Designing an antibody against an Azospirillum DUF892 family protein

How does an antibody grip a helical surface that mixes charged and oily patches? This site, on a DUF892 family protein from an unclassified Azospirillum, sets glutamates, arginines and a lysine among leucines, a valine and a tyrosine. A binder has to cover nonpolar surface while leaving charged groups either a partner or access to water.

Target sequence: MTELEYLNRHHEVTETYIGLARLRLQEGLPGEAGRLLDHCCQKLNELREERMGPELTAKAKAAGLIA

Starting antibody Fv: VH: EVQLVESGGGLVQPGGSLRLSCAASGYESEFTIDHWVRQAPGKGLEWIGGIHIELDVTIFSPKFKGRFTISADTSKNTAYLQMNSLRAEDTAVYYCARSVVLRALDYWGQGTLVTVSS VL: DIQMTQSPSSLSASVGDRVTITCRASSSVNDRRLHWYQQKPGKAPKLLIYSASKLSSGVPSRFSGSRSGTDFTLTISSLQPEDFATYYCQQSSGYSFISTFGQGTKVEIK

Computed backbone of the complex, before any changes:
Amino acid sequence: MTELEYLNRHHEVTETYIGLARLRLQEGLPGEAGRLLDHCCQKLNELREERMGPELTAKAKAAGLIA
Amino acid sequence: EVQLVESGGGLVQPGGSLRLSCAASGYESEFTIDHWVRQAPGKGLEWIGGIHIELDVTIFSPKFKGRFTISADTSKNTAYLQMNSLRAEDTAVYYCARSVVLRALDYWGQGTLVTVSS
Amino acid sequence: DIQMTQSPSSLSASVGDRVTITCRASSSVNDRRLHWYQQKPGKAPKLLIYSASKLSSGVPSRFSGSRSGTDFTLTISSLQPEDFATYYCQQSSGYSFISTFGQGTKVEIK
Repeated sequence: MTELEYLNRHHEVTETYIGLARLRLQEGLPGEAGRLLDHCCQKLNELREERMGPELTAKAKAAGLIA
Repeated sequence: EVQLVESGGGLVQPGGSLRLSCAASGYESEFTIDHWVRQAPGKGLEWIGGIHIELDVTIFSPKFKGRFTISADTSKNTAYLQMNSLRAEDTAVYYCARSVVLRALDYWGQGTLVTVSS
Repeated sequence: DIQMTQSPSSLSASVGDRVTITCRASSSVNDRRLHWYQQKPGKAPKLLIYSASKLSSGVPSRFSGSRSGTDFTLTISSLQPEDFATYYCQQSSGYSFISTFGQGTKVEIK
């Protein structure tokens, strides 16, 4: 995955899930907003792993830099 | 391929109610929103709102909040626009449209005409 | 709310002309969220350009989009008979998902 592809997807994930979480907060649903933010974090982790590839991901996990 | 089919348009008296349906099939992504857009005769496009069907989160233009509601039935892949307290100025072609990324409206239905007249 | 003001509201042009349509945003708009649509009479709109400058699938290369500050521009380098239509810009920047269209630009044959 190219750097530009990564940045575009990163921005799409963050704007989407932060936006949806914000709407749930405005509706008085903080539990739902929290789950959307957790999902955002999960999607960003998956995206980071796709960019890094398996070898660098394994090294980063062994070093305690990512889960 | 994405296909969107609106239904439920017709003639209604002022003060009446009408529910439009948008039956959707085809490609979805984690960013997919189904939108409602209207166009009064001879006028421009006006965004009403949208819904993320899987997450059941609705977004409204401030202009339409209160009289209109958006919902979905994920088991039928169908979005709905409920319109209440209709007025003559609500006369328009109502489109449903789908965005799958970038909030760009890639896919449009054919539109359904709503006429509000005595 | 971000307002999108299109100019001109209408124009008359001949086949082969270079046509330029501008949308001005009332405040900053992310390129990723600025899109252009073409609509012919009696038909639904069609996505023409996405993310300010990228052509939608099947769109001829005579169409292009660009940005200068808060002004977004749609250009048709050499107008063809099938290009007589109404053009709309649309933005949906930020976290609210609120979307706004410009008022449209009608391109007519001279």

All structures and binding effects described here are computed, and none is measured in a laboratory. Numbering runs sequentially along each chain. Antibody residues carry VH or VL, and residues without a chain label are the target's.

In the starting design, our first lead, VH R103, VL R32 and VL R33 form salt bridges with the acidic patch of E12 and E15, while VH E30 pairs with K43. VH F31 lies against V13 and T16, and VH H52, VH V57 and VL F97 gather around L20.

What is the predicted verdict on VH V101→K: tighter, looser or the same binding?

Result: About the same. This CDR-H3 valine only grazes E12, and so does the lysine. An opposite charge nearby yields no salt bridge, and the current lead stays.

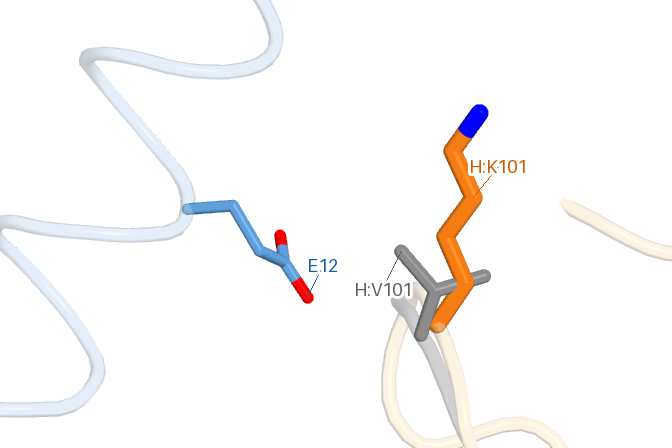
VH V101→K beside E12, with the old side chain gray, the new one orange and the target's residue blue. Only one of the repeated predictions is pictured each time, with dashes for its possible hydrogen bonds; the text follows the consensus of the predictions, so the two can differ.

Are VL G94→A and VL Y95→L together likely to harm binding?

Result: No, they are likely neutral. VL position 94 skims E15 either way. The CDR-L3 tyrosine rests on E15, I18, G19 and R22, whereas leucine keeps only G19, and VH E30 loses a hydrogen bond to Y17. The broad tyrosine contact seems to be worth little here. Neither mutation is kept.

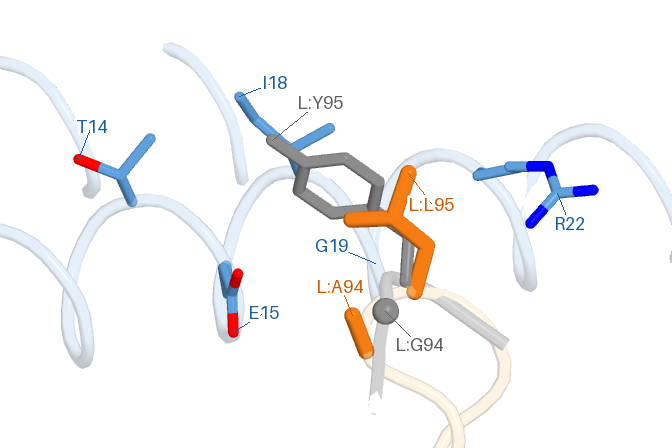
VL G94→A and VL Y95→L with E15, I18, G19 and R22.

Is a variant with VH R103→T, VL R32→K and VL G94→A expected to keep, gain or lose binding?

Result: It is likely to lose a great deal, and is dropped. In the current lead, VH R103 pairs with E15, and VL R32 engages N8, H11 and E12. The variant cannot be placed reliably on the target, so its contacts are unknown and no single mutation can be blamed.

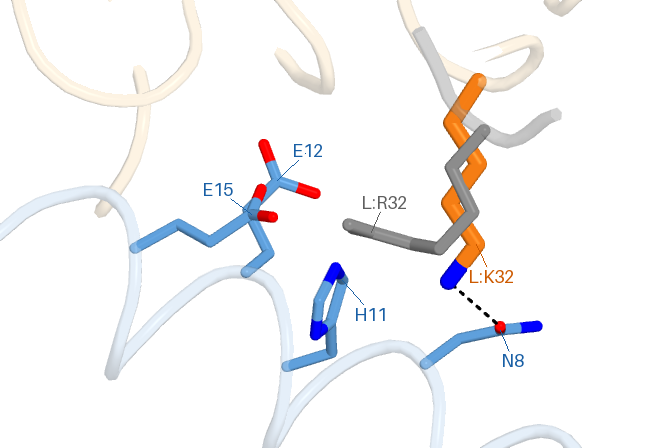
VL R32→K with N8, H11, E12 and E15.

Do VH F31→V, VH L55→V and VH L102→F make a better, worse or equivalent predicted binder?

Result: A better one, which becomes the current lead. VH V31 covers E12, V13 and T16 as the larger ring did. VH V55 retains Y17 and L36 and adds H39, while VH F102 keeps the backbone hydrogen bond to E12 and reaches N8.

Among other shifts, VH E54 gains a hydrogen bond to H39 and VH E30 loses its salt bridge to K43. Smaller side chains may let the loops settle differently, but the credit belongs to the three mutations jointly.

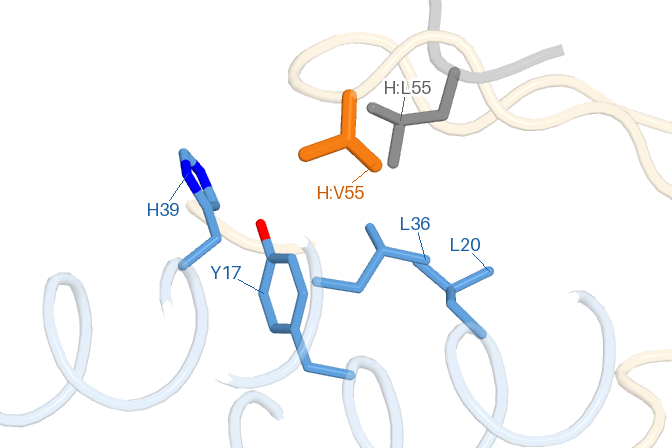
VH L55→V with Y17, L20, L36 and H39.

How do VL R33→H and VL Y95→P rate together: helpful, hurtful or neutral?

Result: They are predicted to help, and both are carried forward. Histidine replaces the arginine's salt bridges to E12 and E15 with a hydrogen bond to E15. Proline gives up the tyrosine's packing and merely brushes R22 and L23. VH F102 now leans on E12, while VL R32 loses its salt bridge there. These changes, mostly losses, do not explain the gain.

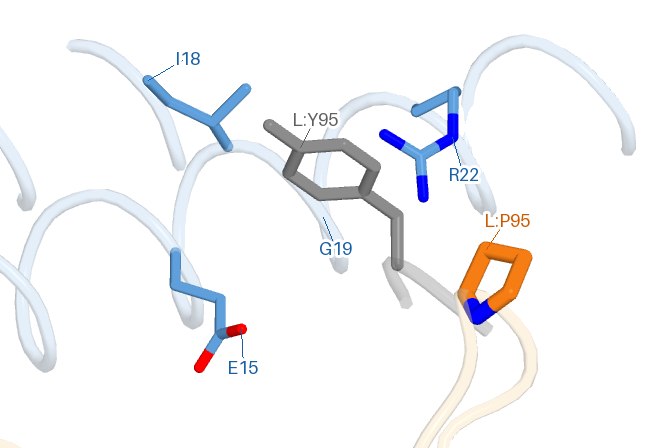
VL Y95→P with E15, I18, G19 and R22.

What is the verdict on VH V31→Y: tighter, looser or the same?

Result: Much looser in the prediction, so valine stays. Tyrosine still contacts E12 and V13 and hydrogen bonds to the R9 backbone, but it leaves T16, and neighbouring VH E30 comes off V13. New polar links to E12 from VH R103 and VL H33 do not compensate. A compact side chain probably fits this stretch of helix better.

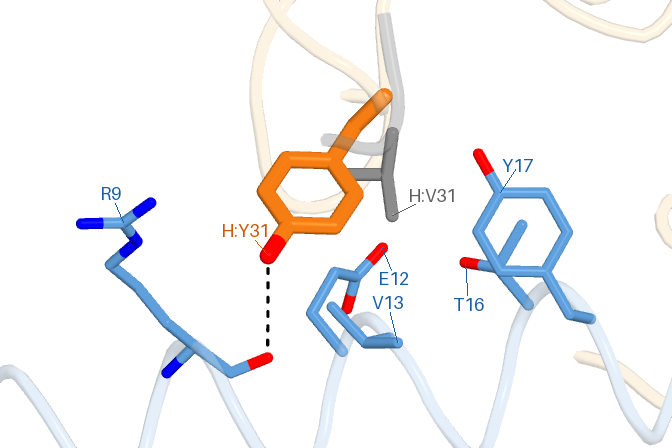
VH V31→Y with R9, E12, V13 and T16.

Is combining VH E54→G with VL H33→Y likely to be harmful?

Result: Yes, likely very harmful, and neither is kept. The CDR-H2 glutamate hydrogen bonds to H39 and pairs with K43, whereas glycine makes no lasting contact. VH V55 also slips off Y17. The new tyrosine hydrogen bonds to both E12 and E15, so the missing glutamate is the more obvious suspect, though it is not tested alone.

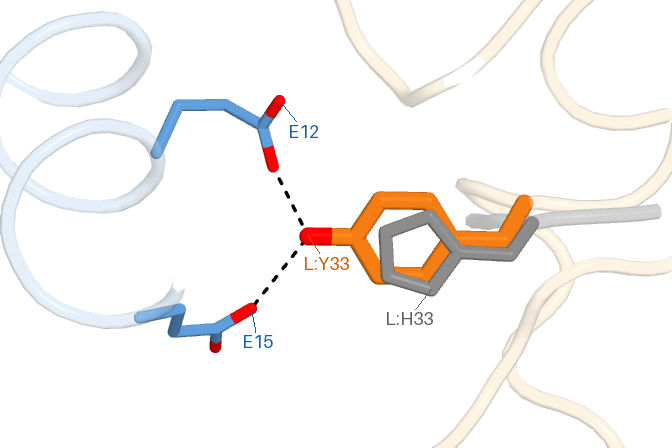
VL H33→Y with E12 and E15.

Should we expect VL P95→Y to keep, gain or lose binding?

Result: It is likely to lose heavily, so proline remains. The restored tyrosine again covers E15, I18, G19 and R22, but VH E54 stops packing against H39 and VH V55 leaves Y17. Proline therefore matters to the prediction in this background, perhaps because the ring's local contacts come at the expense of the heavy chain's fit.

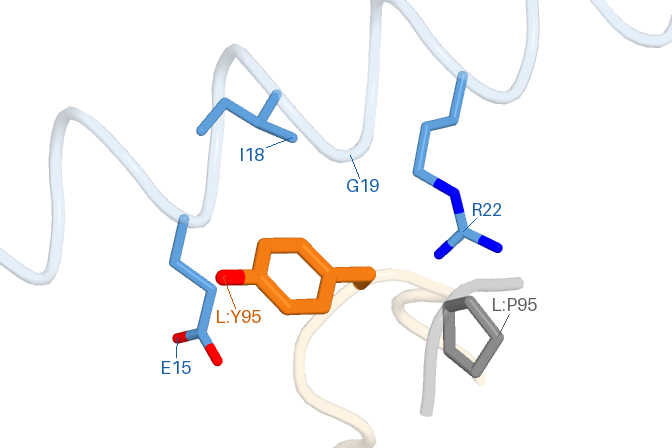
VL P95→Y with E15, I18, G19 and R22.

Is a variant with VH E54→K, VH R103→N and VL H33→Y a better, worse or equivalent binder?

Result: A far worse predicted binder, and it is set aside. It removes the charges that pair with K43 and E15, and a lysine could be repelled by K43. That is only an inference from the current lead, since no dependable bound structure emerges.

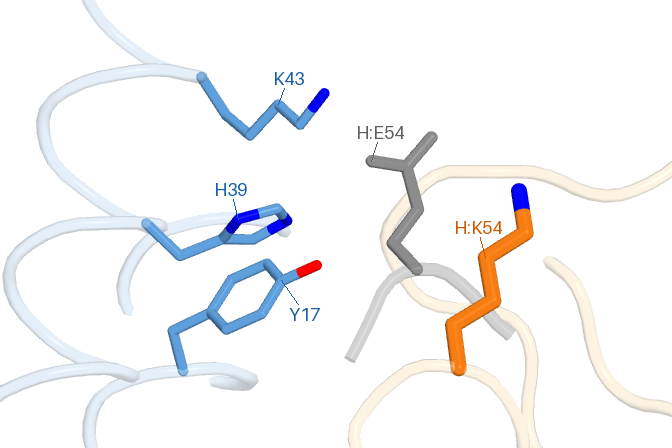
VH E54→K with Y17, H39 and K43.

Do VH V57→Y and VL F97→L help, hurt or make no difference?

Result: They are predicted to hurt badly, and the current lead stands. Both original residues touch L20, and VL F97 also covers T16, G19 and L23. The variant's position on the target is uncertain. Enlarging one side chain while shrinking the other may spoil the fit to this nonpolar patch.

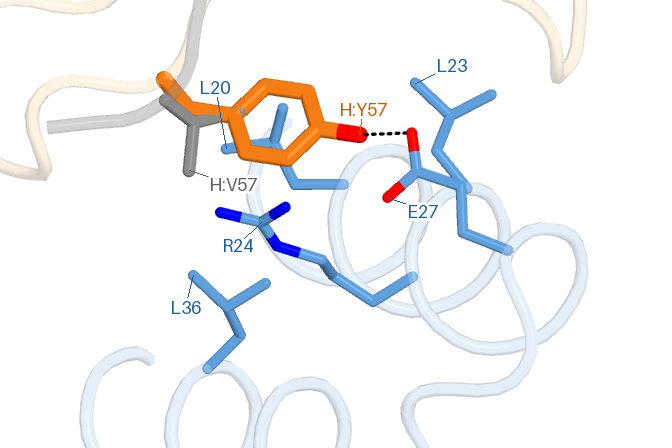
VH V57→Y with L20, L23, R24 and L36.

Is modelled binding tighter, looser or the same with VL R32→Y, VL H33→Y and VL P95→S?

Result: Far looser, so none is kept. VL Y32 stays against H11 but lacks the arginine's hydrogen bond. VL Y33 keeps a hydrogen bond to E15 and adds packing, and VL S95 gains a hydrogen bond to R22. The contacts do not account for so large a drop.

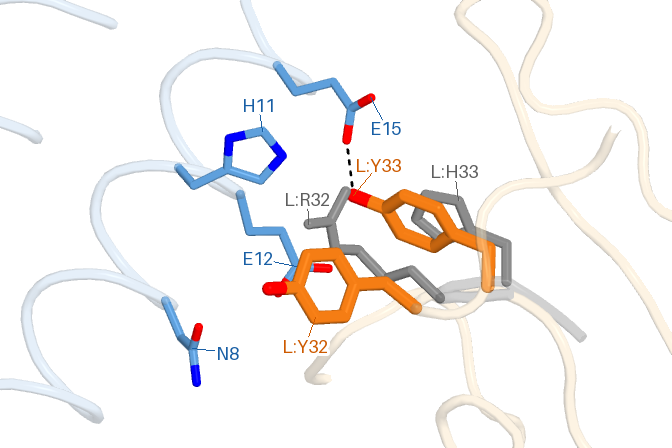
VL R32→Y and VL H33→Y with N8, H11, E12 and E15.

Are VH E30→R and VH E54→A likely to harm binding?

Result: Yes, likely severely, and both glutamates stay. In the current lead VH E30 pairs with R9 and touches V13, Y17 and K43, although it sits near the like-charged E50. Arginine instead puts a positive charge against R9. Alanine loses the bonds that VH E54 makes to H39 and K43. This region appears to prefer acidic partners, though the two effects cannot be separated.

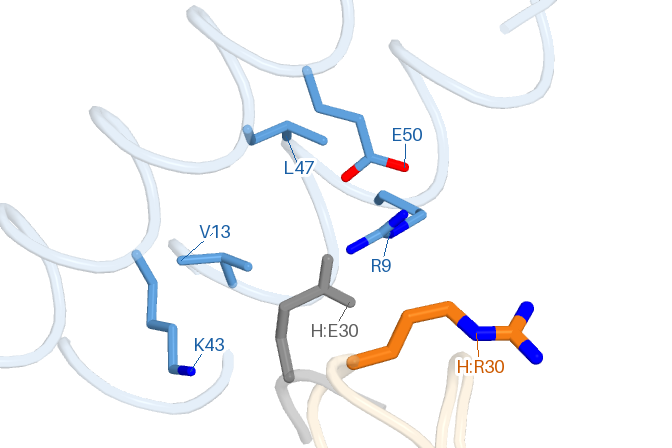
VH E30→R with R9, V13, K43 and E50.

Is VH H52→Y expected to keep, gain or lose binding?

Result: It is likely to gain, and the variant becomes the current lead. Histidine rests on L20, while tyrosine spans both L20 and T16, a helical turn apart. The larger ring plausibly shields more of the helix face from water.

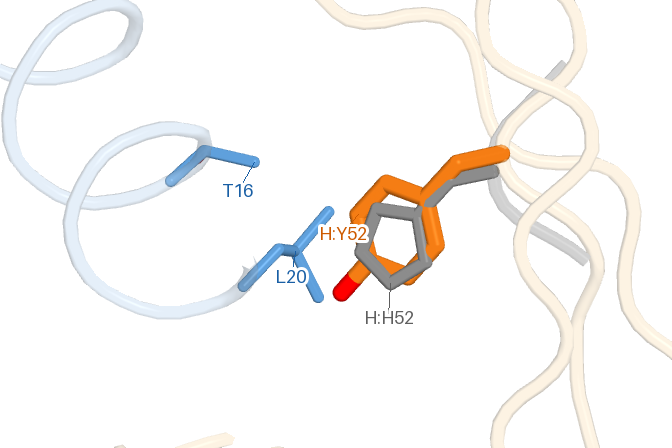
VH H52→Y with T16 and L20.

Do VH Y52→F, VH R103→H and VL R32→N give a better, worse or equivalent binder?

Result: Equivalent in the prediction, so the current lead is unchanged. Phenylalanine still spans T16 and L20, suggesting that the ring matters more than the hydroxyl. Histidine gives up the salt bridge to E15 and a hydrogen bond to T16, and asparagine scarcely reaches H11, which VH F102 now contacts. Neither arginine seems essential in this combination.

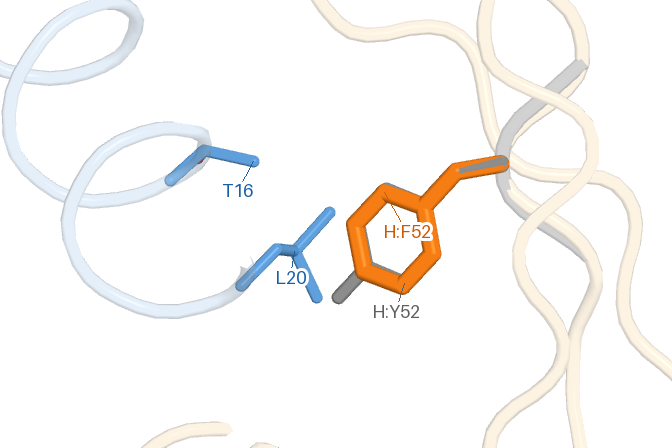
VH Y52→F with T16 and L20.

With VH Y52 in place, does VL P95→Y rate as helpful, hurtful or neutral?

Result: Neutral for predicted binding, and proline is retained. Proline only skims L23, while tyrosine now lies against R22 alone. The same mutation is very costly alongside VH H52, but here the heavy chain loses no contacts. VH Y52 may steady the interface enough to tolerate either residue.

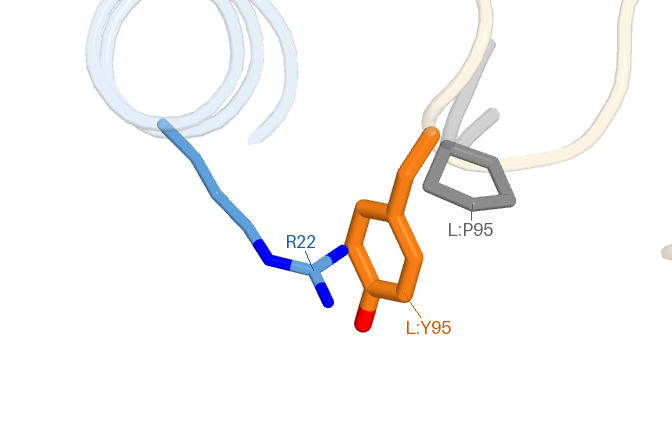
VL P95→Y with R22.

What is the computed verdict on VH V101→N: tighter, looser or the same?

Result: About the same, and valine stays. A glancing contact with E12 gives way to no persistent contact. Together with the lysine variant, this suggests that the side chain contributes little.

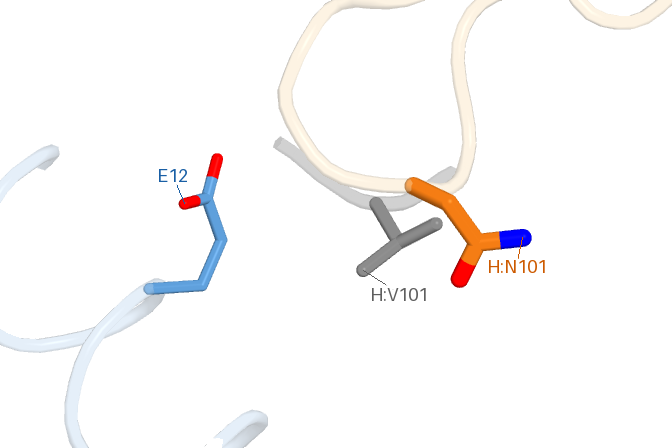
VH V101→N with E12.

The best design overall carries VH F31→V, VH H52→Y, VH L55→V, VH L102→F, VL R33→H and VL Y95→P. It is predicted to bind far better than the start, with moderate confidence in the modelled interface.

Final sequence: VH: EVQLVESGGGLVQPGGSLRLSCAASGYESEVTIDHWVRQAPGKGLEWIGGIYIEVDVTIFSPKFKGRFTISADTSKNTAYLQMNSLRAEDTAVYYCARSVVFRALDYWGQGTLVTVSS VL: DIQMTQSPSSLSASVGDRVTITCRASSSVNDRHLHWYQQKPGKAPKLLIYSASKLSSGVPSRFSGSRSGTDFTLTISSLQPEDFATYYCQQSSGPSFISTFGQGTKVEIK

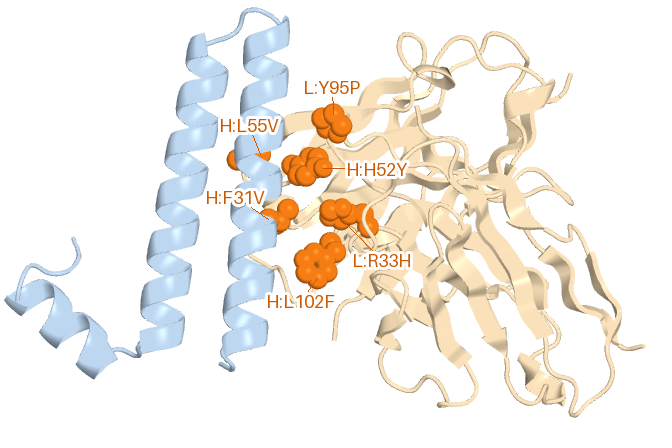
The whole final complex, with the target pale blue, the binder pale orange and side chains that differ from the start as orange spheres.

What, then, does this target want from a binder? The predictions favor a closely fitted nonpolar centre. The clearest evidence supports a six-membered aromatic ring at VH 52, across T16 and L20, and compact valine over tyrosine at VH 31, against V13 and T16. VH V55 on Y17, L36 and H39, VH F102 on N8 and E12, and VH V57 and VL F97 around L20 complete the packing, though their support comes from combined mutations.

Around that centre, the predictions favor acidic side chains at VH 30 and VH 54, facing R9, H39 and K43. VL H33 and VH R103 give E15 polar partners and VL R32 engages H11, but both arginines are replaceable in at least one combination. Proline is the safer choice at VL 95, depending on the background, and VH 101 is tolerant.

The predictions argue against stripping or reversing the VH 30 and VH 54 charges, and against pairing a bulky VH 57 with a smaller VL 97. Tyrosine at VL 33 also deserves caution: every variant carrying it fares far worse, although it is never tried alone.